# A nanobody against the protease Prp

The binder covers a varied stretch of Prp, a ribosomal-processing cysteine protease from Lapidilactobacillus. A helix runs through the site, with small and nonpolar side chains along its face and two acidic residues near one end, and loops and short strands flank it.

Target sequence: MIQVVLHHEGDLTTPIDGYRIYGHANYAEKGQDIVCAAVSVLSVTITDELEAPIIESHSDNTLGVTQFKDCPENRVLINALEHGLRSIQRDYGGFIAVNDATGGW

Starting nanobody: QVQLVESGGGLVQPGGSLRLSCAASGSTSSVRRNGWYRQAPGKQRELVAHISSSGRTNYADSVKGRFTISRDNAKNTVYLQMNSLKPEDTAVYYCNEIRFDLGLSSYHTPGAEISWGQGTQVTVSS

Both chains are numbered sequentially, with no antibody numbering scheme. Every structure here is a model, and every effect on binding is a prediction drawn from such models, not a measurement.

At the start, the nanobody's CDR1 and CDR2 gather around the target's acidic D48 and E49 and the loop that follows. CDR3 lies across the helix and reaches the neighboring strands. Each step makes one or two swaps in the baseline, the best design so far.

## CDR3 over the helix and its flanks

The first step, F100→Q in CDR3, sharply decreases predicted affinity. The phenylalanine rests against the target's V44, T47, D48 and I55, whereas the glutamine variant cannot be placed on the target reliably. A flexible, polar amide is probably a poor substitute for a broad ring on this largely nonpolar patch.

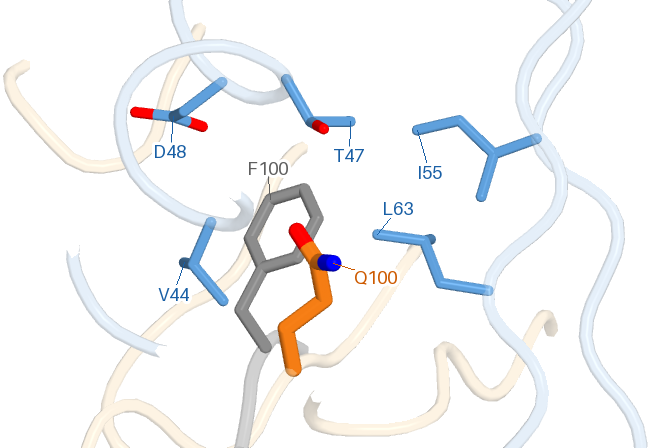
F100→Q near the target's V44, T47, D48, I55 and L63, with the old side chain gray, the new one orange and target residues blue. Only one of the repeated predictions is pictured each time, with dashes for its possible hydrogen bonds; only those that persist from model to model count as bonds in the text.

Predicted affinity also decreases with I98→L in CDR3. Both side chains touch the target's I55, so the contacts do not explain the loss. Isoleucine branches closer to the backbone, which may suit the loop's shape better.

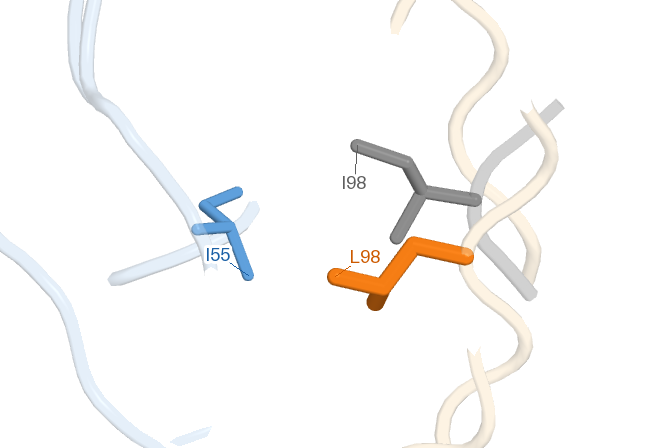
I98→L beside the target's I55.

A112→F, farther along CDR3, decreases predicted affinity. Alanine donates or accepts a backbone hydrogen bond with the target's S57, while phenylalanine instead presses against E56, S57 and L63. Elsewhere, the binder's F100 loses the target's I55, and its T109 loses both contact with Y22 and a hydrogen bond to the N61 backbone. The ring seems to win its contacts by displacing the rest of the loop.

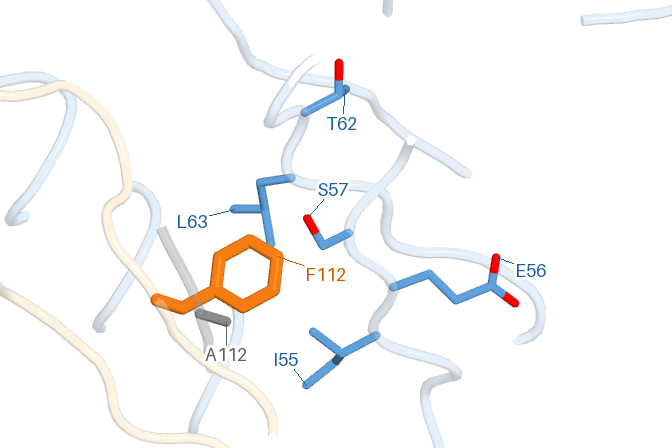
A112→F among the target's I55, E56, S57, T62 and L63.

With S105→G in CDR3, predicted affinity is essentially unchanged. Serine only grazes the target's K30 and G31, and glycine makes no lasting contact. The binder's F100 and I114 gain contacts with the target's L63 and S57, respectively, while A112 loses its bond to S57. The side chain at 105 appears to contribute little, and the starting design remains the baseline.

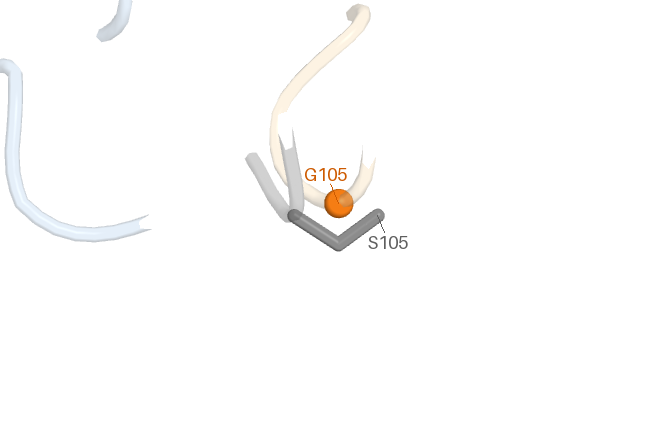
S105→G, with no target residue near enough to be drawn.

## CDR2 and CDR3 on either side of the target's D48

S52→Y in CDR2 brings a large decrease in predicted affinity. The small serine sits against the target's D48, and with tyrosine no dependable model of the complex emerges. A rigid, bulky ring may be hard to accommodate here.

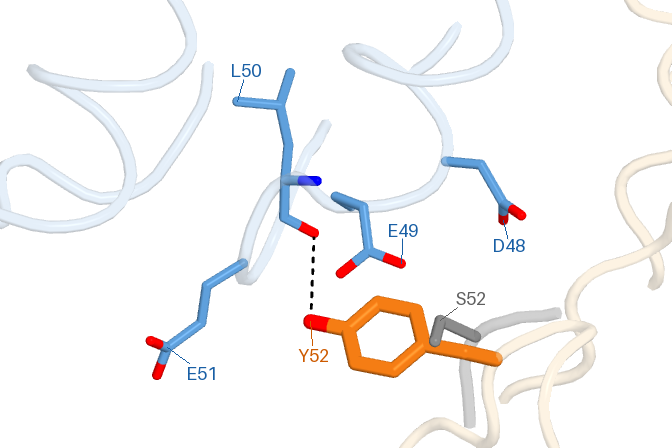
S52→Y next to the target's D48, E49, L50 and E51.

At the same position, S52→E also decreases predicted affinity steeply. A neutral contact with the target's D48 again gives way to an uncertain binding arrangement. Repulsion is a likely cause, since the swap brings a negative charge toward D48 and E49.

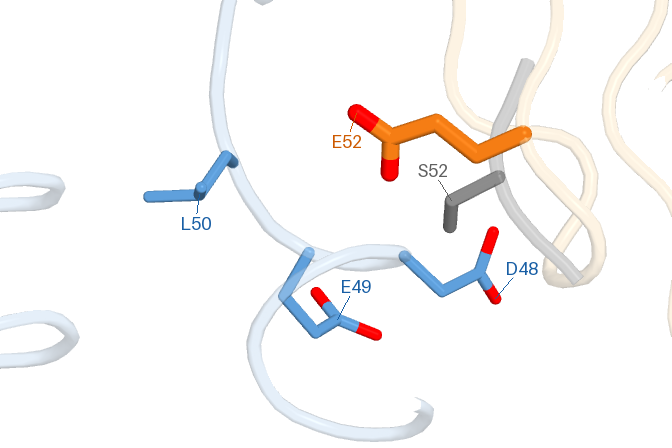
S52→E beside the target's D48, E49 and L50.

Under the pair N58→K + F100→I, predicted affinity decreases greatly. In the baseline, N58 of CDR2 touches the target's E51 and F100 covers the patch around V44. The variant has no trustworthy placement, and either swap could be responsible.

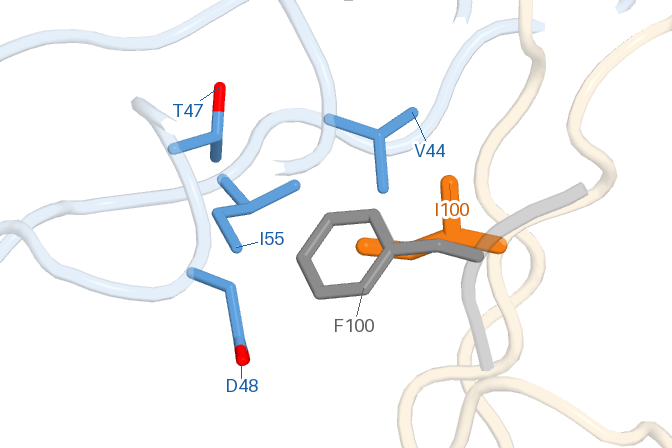
F100→I with the target's V44, T47, D48 and I55.

F100→V alone produces another large decrease in predicted affinity, and its position on the target is equally uncertain. Valine is nonpolar but probably too short to span the target's V44, T47, D48 and I55. Taken with the glutamine result, this suggests that the patch needs size and shape as well as hydrophobicity.

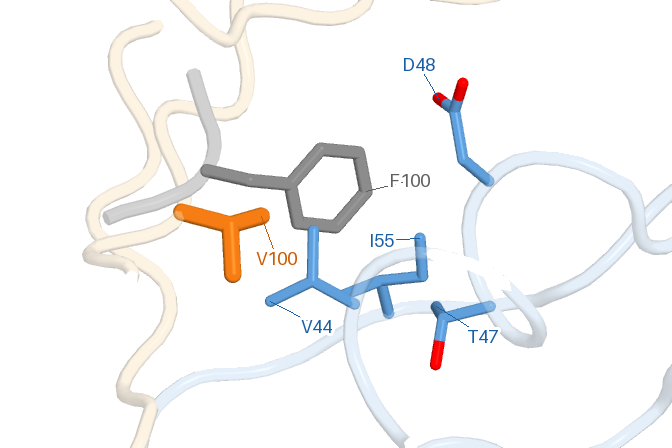
F100→V facing the target's V44, T47, D48 and I55.

## CDR1 and CDR2 at the end of the helix

R33→K in CDR1 increases predicted affinity and becomes the baseline. Lysine, like arginine, hydrogen-bonds to the backbone of the target's D48 and L50 and touches P53. Both offer positive charge where a helix end typically exposes carbonyl oxygens.

The binder's F100 now reaches the target's L63, but its H50, Y107 and A112 lose interactions with A52, D33 and S57, respectively. These contacts do not clearly account for the gain, though the slimmer lysine may fit more easily.

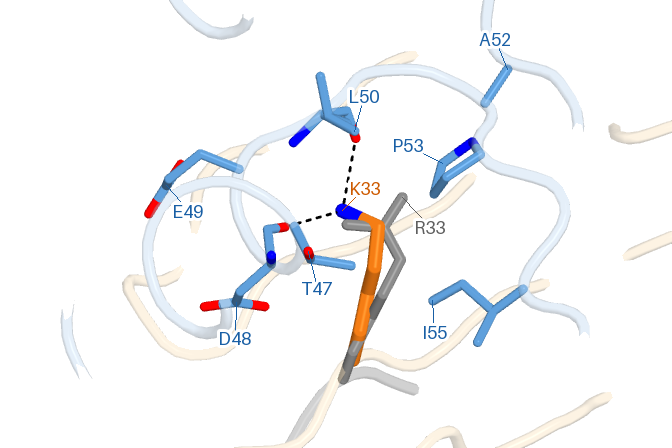
R33→K near the target's D48, L50 and P53.

Predicted affinity holds steady with S54→T in CDR2. Either hydroxyl can hydrogen-bond to the target's E49, so the added methyl seems to matter little. The binder's H50 and P110 gain bonds to the target's backbone while R56 loses one, and the swap is not kept.

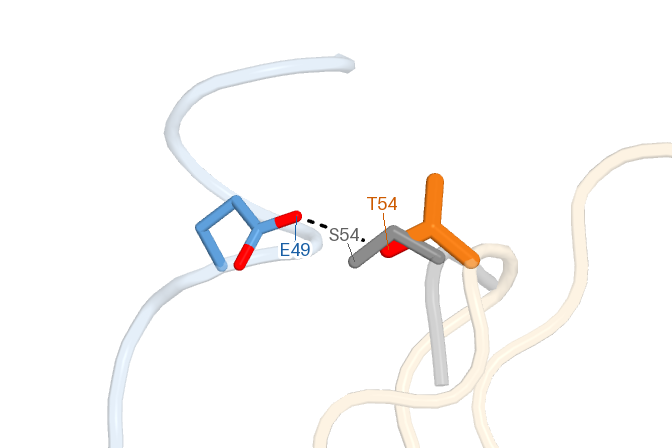
S54→T beside the target's E49.

## The two flanks of CDR3

Y107→S increases predicted affinity and joins K33 in the baseline. Tyrosine lies against the target's K30 and bonds to H24 through its own backbone. Serine keeps the K30 contact and instead hydrogen-bonds to the backbone of E29 and G31. Its short side chain probably lets the hydroxyl settle close to this polar target loop, where a large ring offers little advantage.

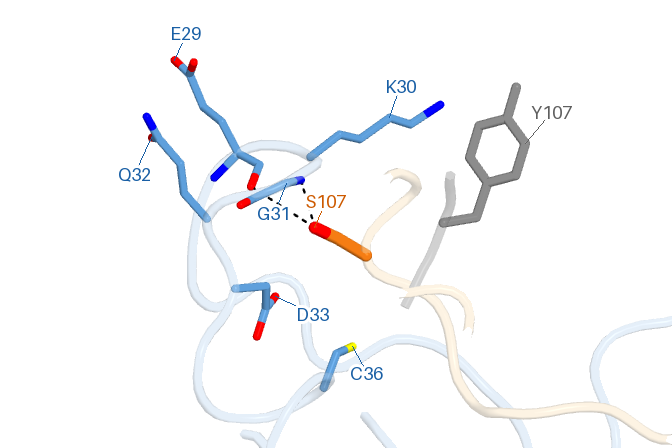
Y107→S against the target's loop from E29 to D33, with C36 nearby.

On the other flank, A112→Y causes predicted affinity to decrease sharply. In this baseline, alanine forms a backbone-to-backbone hydrogen bond with the target's H58. Tyrosine exchanges it for contacts with I55, E56 and L63 and a bond to the E56 backbone. The binder's F100 meanwhile loses the target's L63, and its I114 loses a backbone bond to S57. As with phenylalanine, a ring here appears to disturb more valuable interactions than it creates.

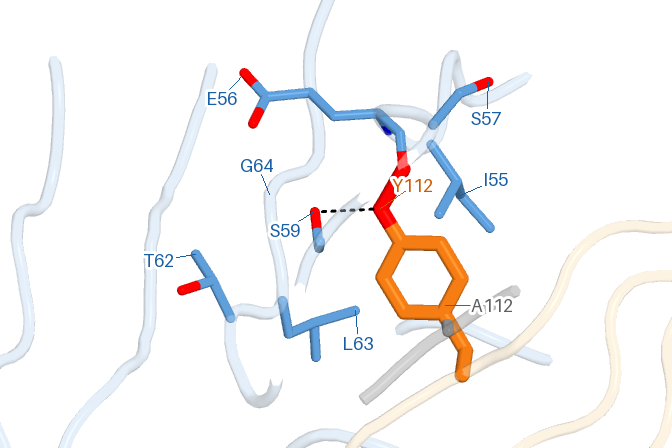
A112→Y among the target's I55, E56, S57, T62 and L63.

## CDR2 against the acidic pair

S52→R leaves predicted affinity about where it was. Serine touches the target's D48, while arginine touches both D48 and E49, bonds to their backbones and forms a salt bridge with E49. The binder's H50 and I114 gain contacts too, but S54 and R56 lose their hydrogen bonds to E49. Arginine may largely be taking over its neighbors' work, and it is not carried forward. Still, a long side chain can evidently fit if it is flexible and positive.

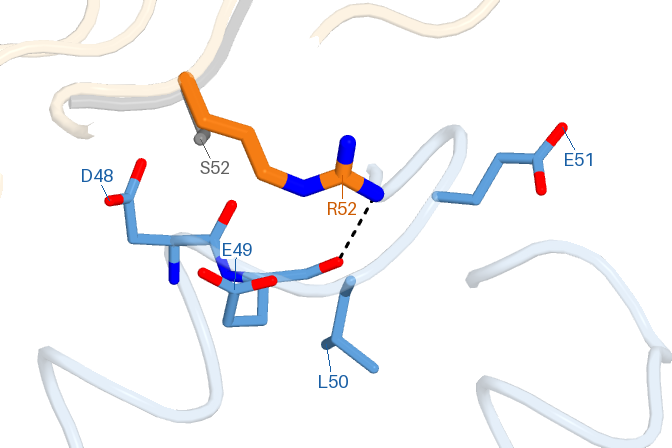
S52→R with the target's D48, E49, L50 and E51.

With S52→D, the decrease in predicted affinity is large. Aspartate keeps serine's contact with the target's D48 but puts a negative charge close to both D48 and E49. The binder's S54 loses its bond to E49, and K33 and H50 lose the target's P53. Because aspartate is fairly small and the larger arginine is tolerated, repulsion is the likelier explanation, as it is for glutamate.

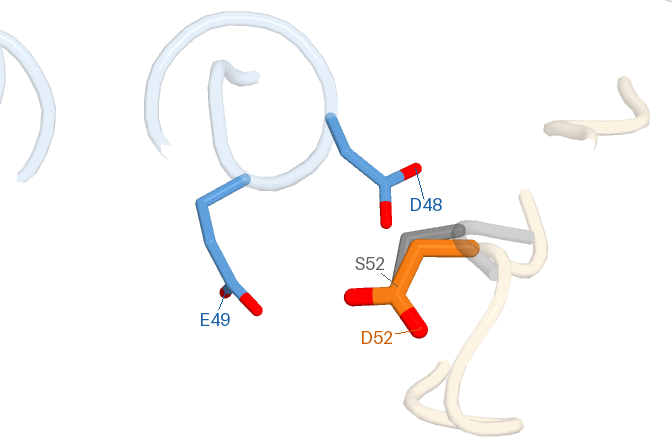
S52→D next to the target's D48 and E49.

## CDR3 contacts and their CDR1 and CDR2 partners

Predicted affinity decreases with L102→Y + T109→I, both in CDR3. Tyrosine keeps leucine's backbone bond to the target's S40 and its contacts with S40 and V44, and it adds V41. Isoleucine still touches the target's I2, I21 and Y22, but it lacks the hydroxyl with which threonine bonds to the G23 and N61 backbones. The binder's H50, F100 and A112 also lose contacts. The missing hydroxyl is a plausible cause, although the two swaps cannot be separated.

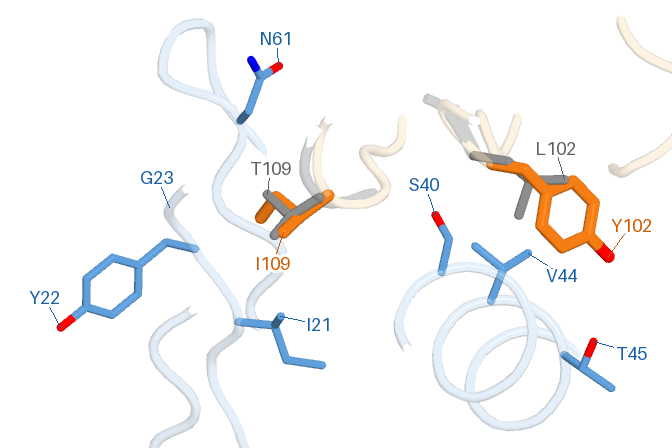
T109→I + L102→Y near the target's I21, Y22, G23, S40, V44 and N61.

K33→V + L102→F decreases predicted affinity by a wide margin. Valine merely touches the target's D48, giving up lysine's bonds to the D48 and L50 backbones and its contact with P53. Phenylalanine, like tyrosine before it, keeps leucine's contacts and adds the target's V41. The binder's S107 and T109 gain backbone bonds, while A112 and I114 lose theirs. Removing lysine's charged tip could be costly, but the ring at 102 may share the blame.

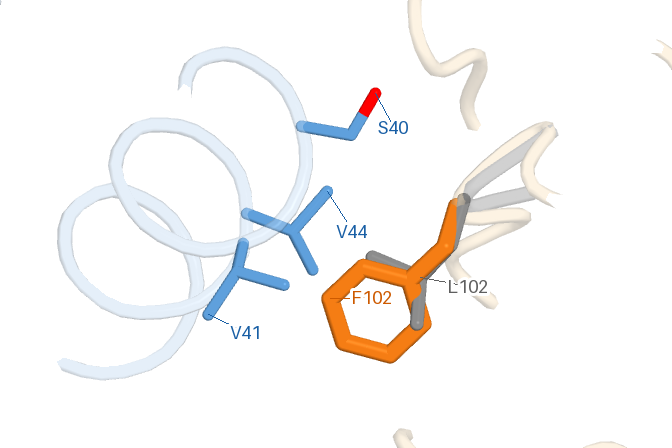
L102→F over the target's S40, V41 and V44.

R56→N + G111→S increases predicted affinity, and both swaps enter the baseline. In CDR2, arginine lies against the target's E49 and bonds to its backbone, whereas asparagine hydrogen-bonds to the E49 side chain. In CDR3, glycine only brushes the target's D60, N61 and T62, whereas serine bonds to the D60 backbone and touches N61. The binder's S52 also gains a bond to E49, L102 reaches V41, and I114 reaches I55. Compact polar groups may suit both sites, but neither swap can be credited alone.

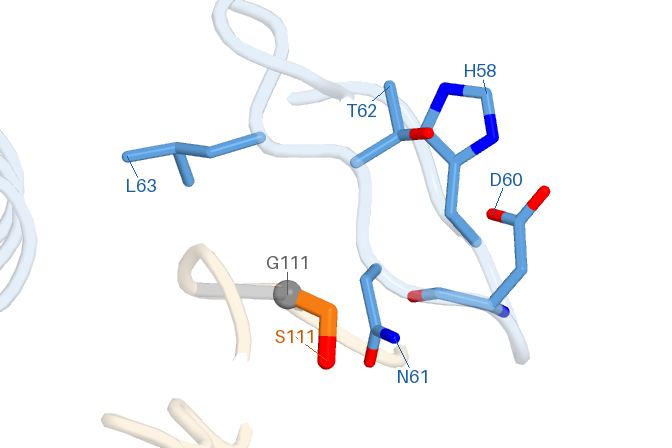
G111→S beside the target's H58, D60, N61, T62 and L63.

## The resulting interface

The best design carries R33→K + R56→N + Y107→S + G111→S. Its predicted affinity is far higher than that of the starting nanobody, and its interface is modelled with confidence.

Final sequence: QVQLVESGGGLVQPGGSLRLSCAASGSTSSVRKNGWYRQAPGKQRELVAHISSSGNTNYADSVKGRFTISRDNAKNTVYLQMNSLKPEDTAVYYCNEIRFDLGLSSSHTPSAEISWGQGTQVTVSS

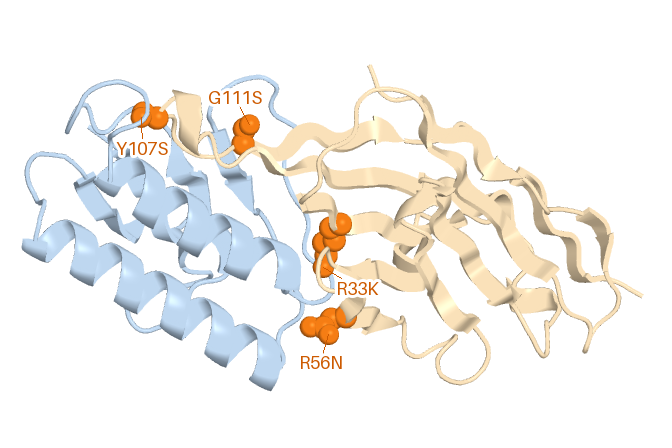
The final complex, with the target pale blue, the binder pale orange and the side chains that differ from the start shown as orange spheres.

## What this surface asks of a binder

The predictions favor a nonpolar center in CDR3. The binder's F100 supplies a broad ring over the target's V44, T47, I55 and L63, flanked by isoleucine at 98 and leucine at 102. Glutamine and valine at 100 are strongly disfavored, and leucine at 98 is less suitable than isoleucine. Rings at 102 appear only in pairs with lower predicted affinity, so their own effect is unresolved.

At the acidic end of the helix, the models favor hydrogen-bond donors. Lysine at binder position 33 reaches the target's backbone, and the binder's S52, S53, S54 and N56 engage D48 and E49. Negative charge and tyrosine are best avoided at 52, where even a new salt bridge brings no predicted gain.

Along the target's loops, the predictions favor small side chains that allow backbone hydrogen bonding: serine at binder position 107, alanine at 112 and, on evidence from paired swaps, threonine at 109 and serine at 111. Aromatic rings at 112 are best avoided, since their added contacts come at the expense of those the rest of CDR3 already makes.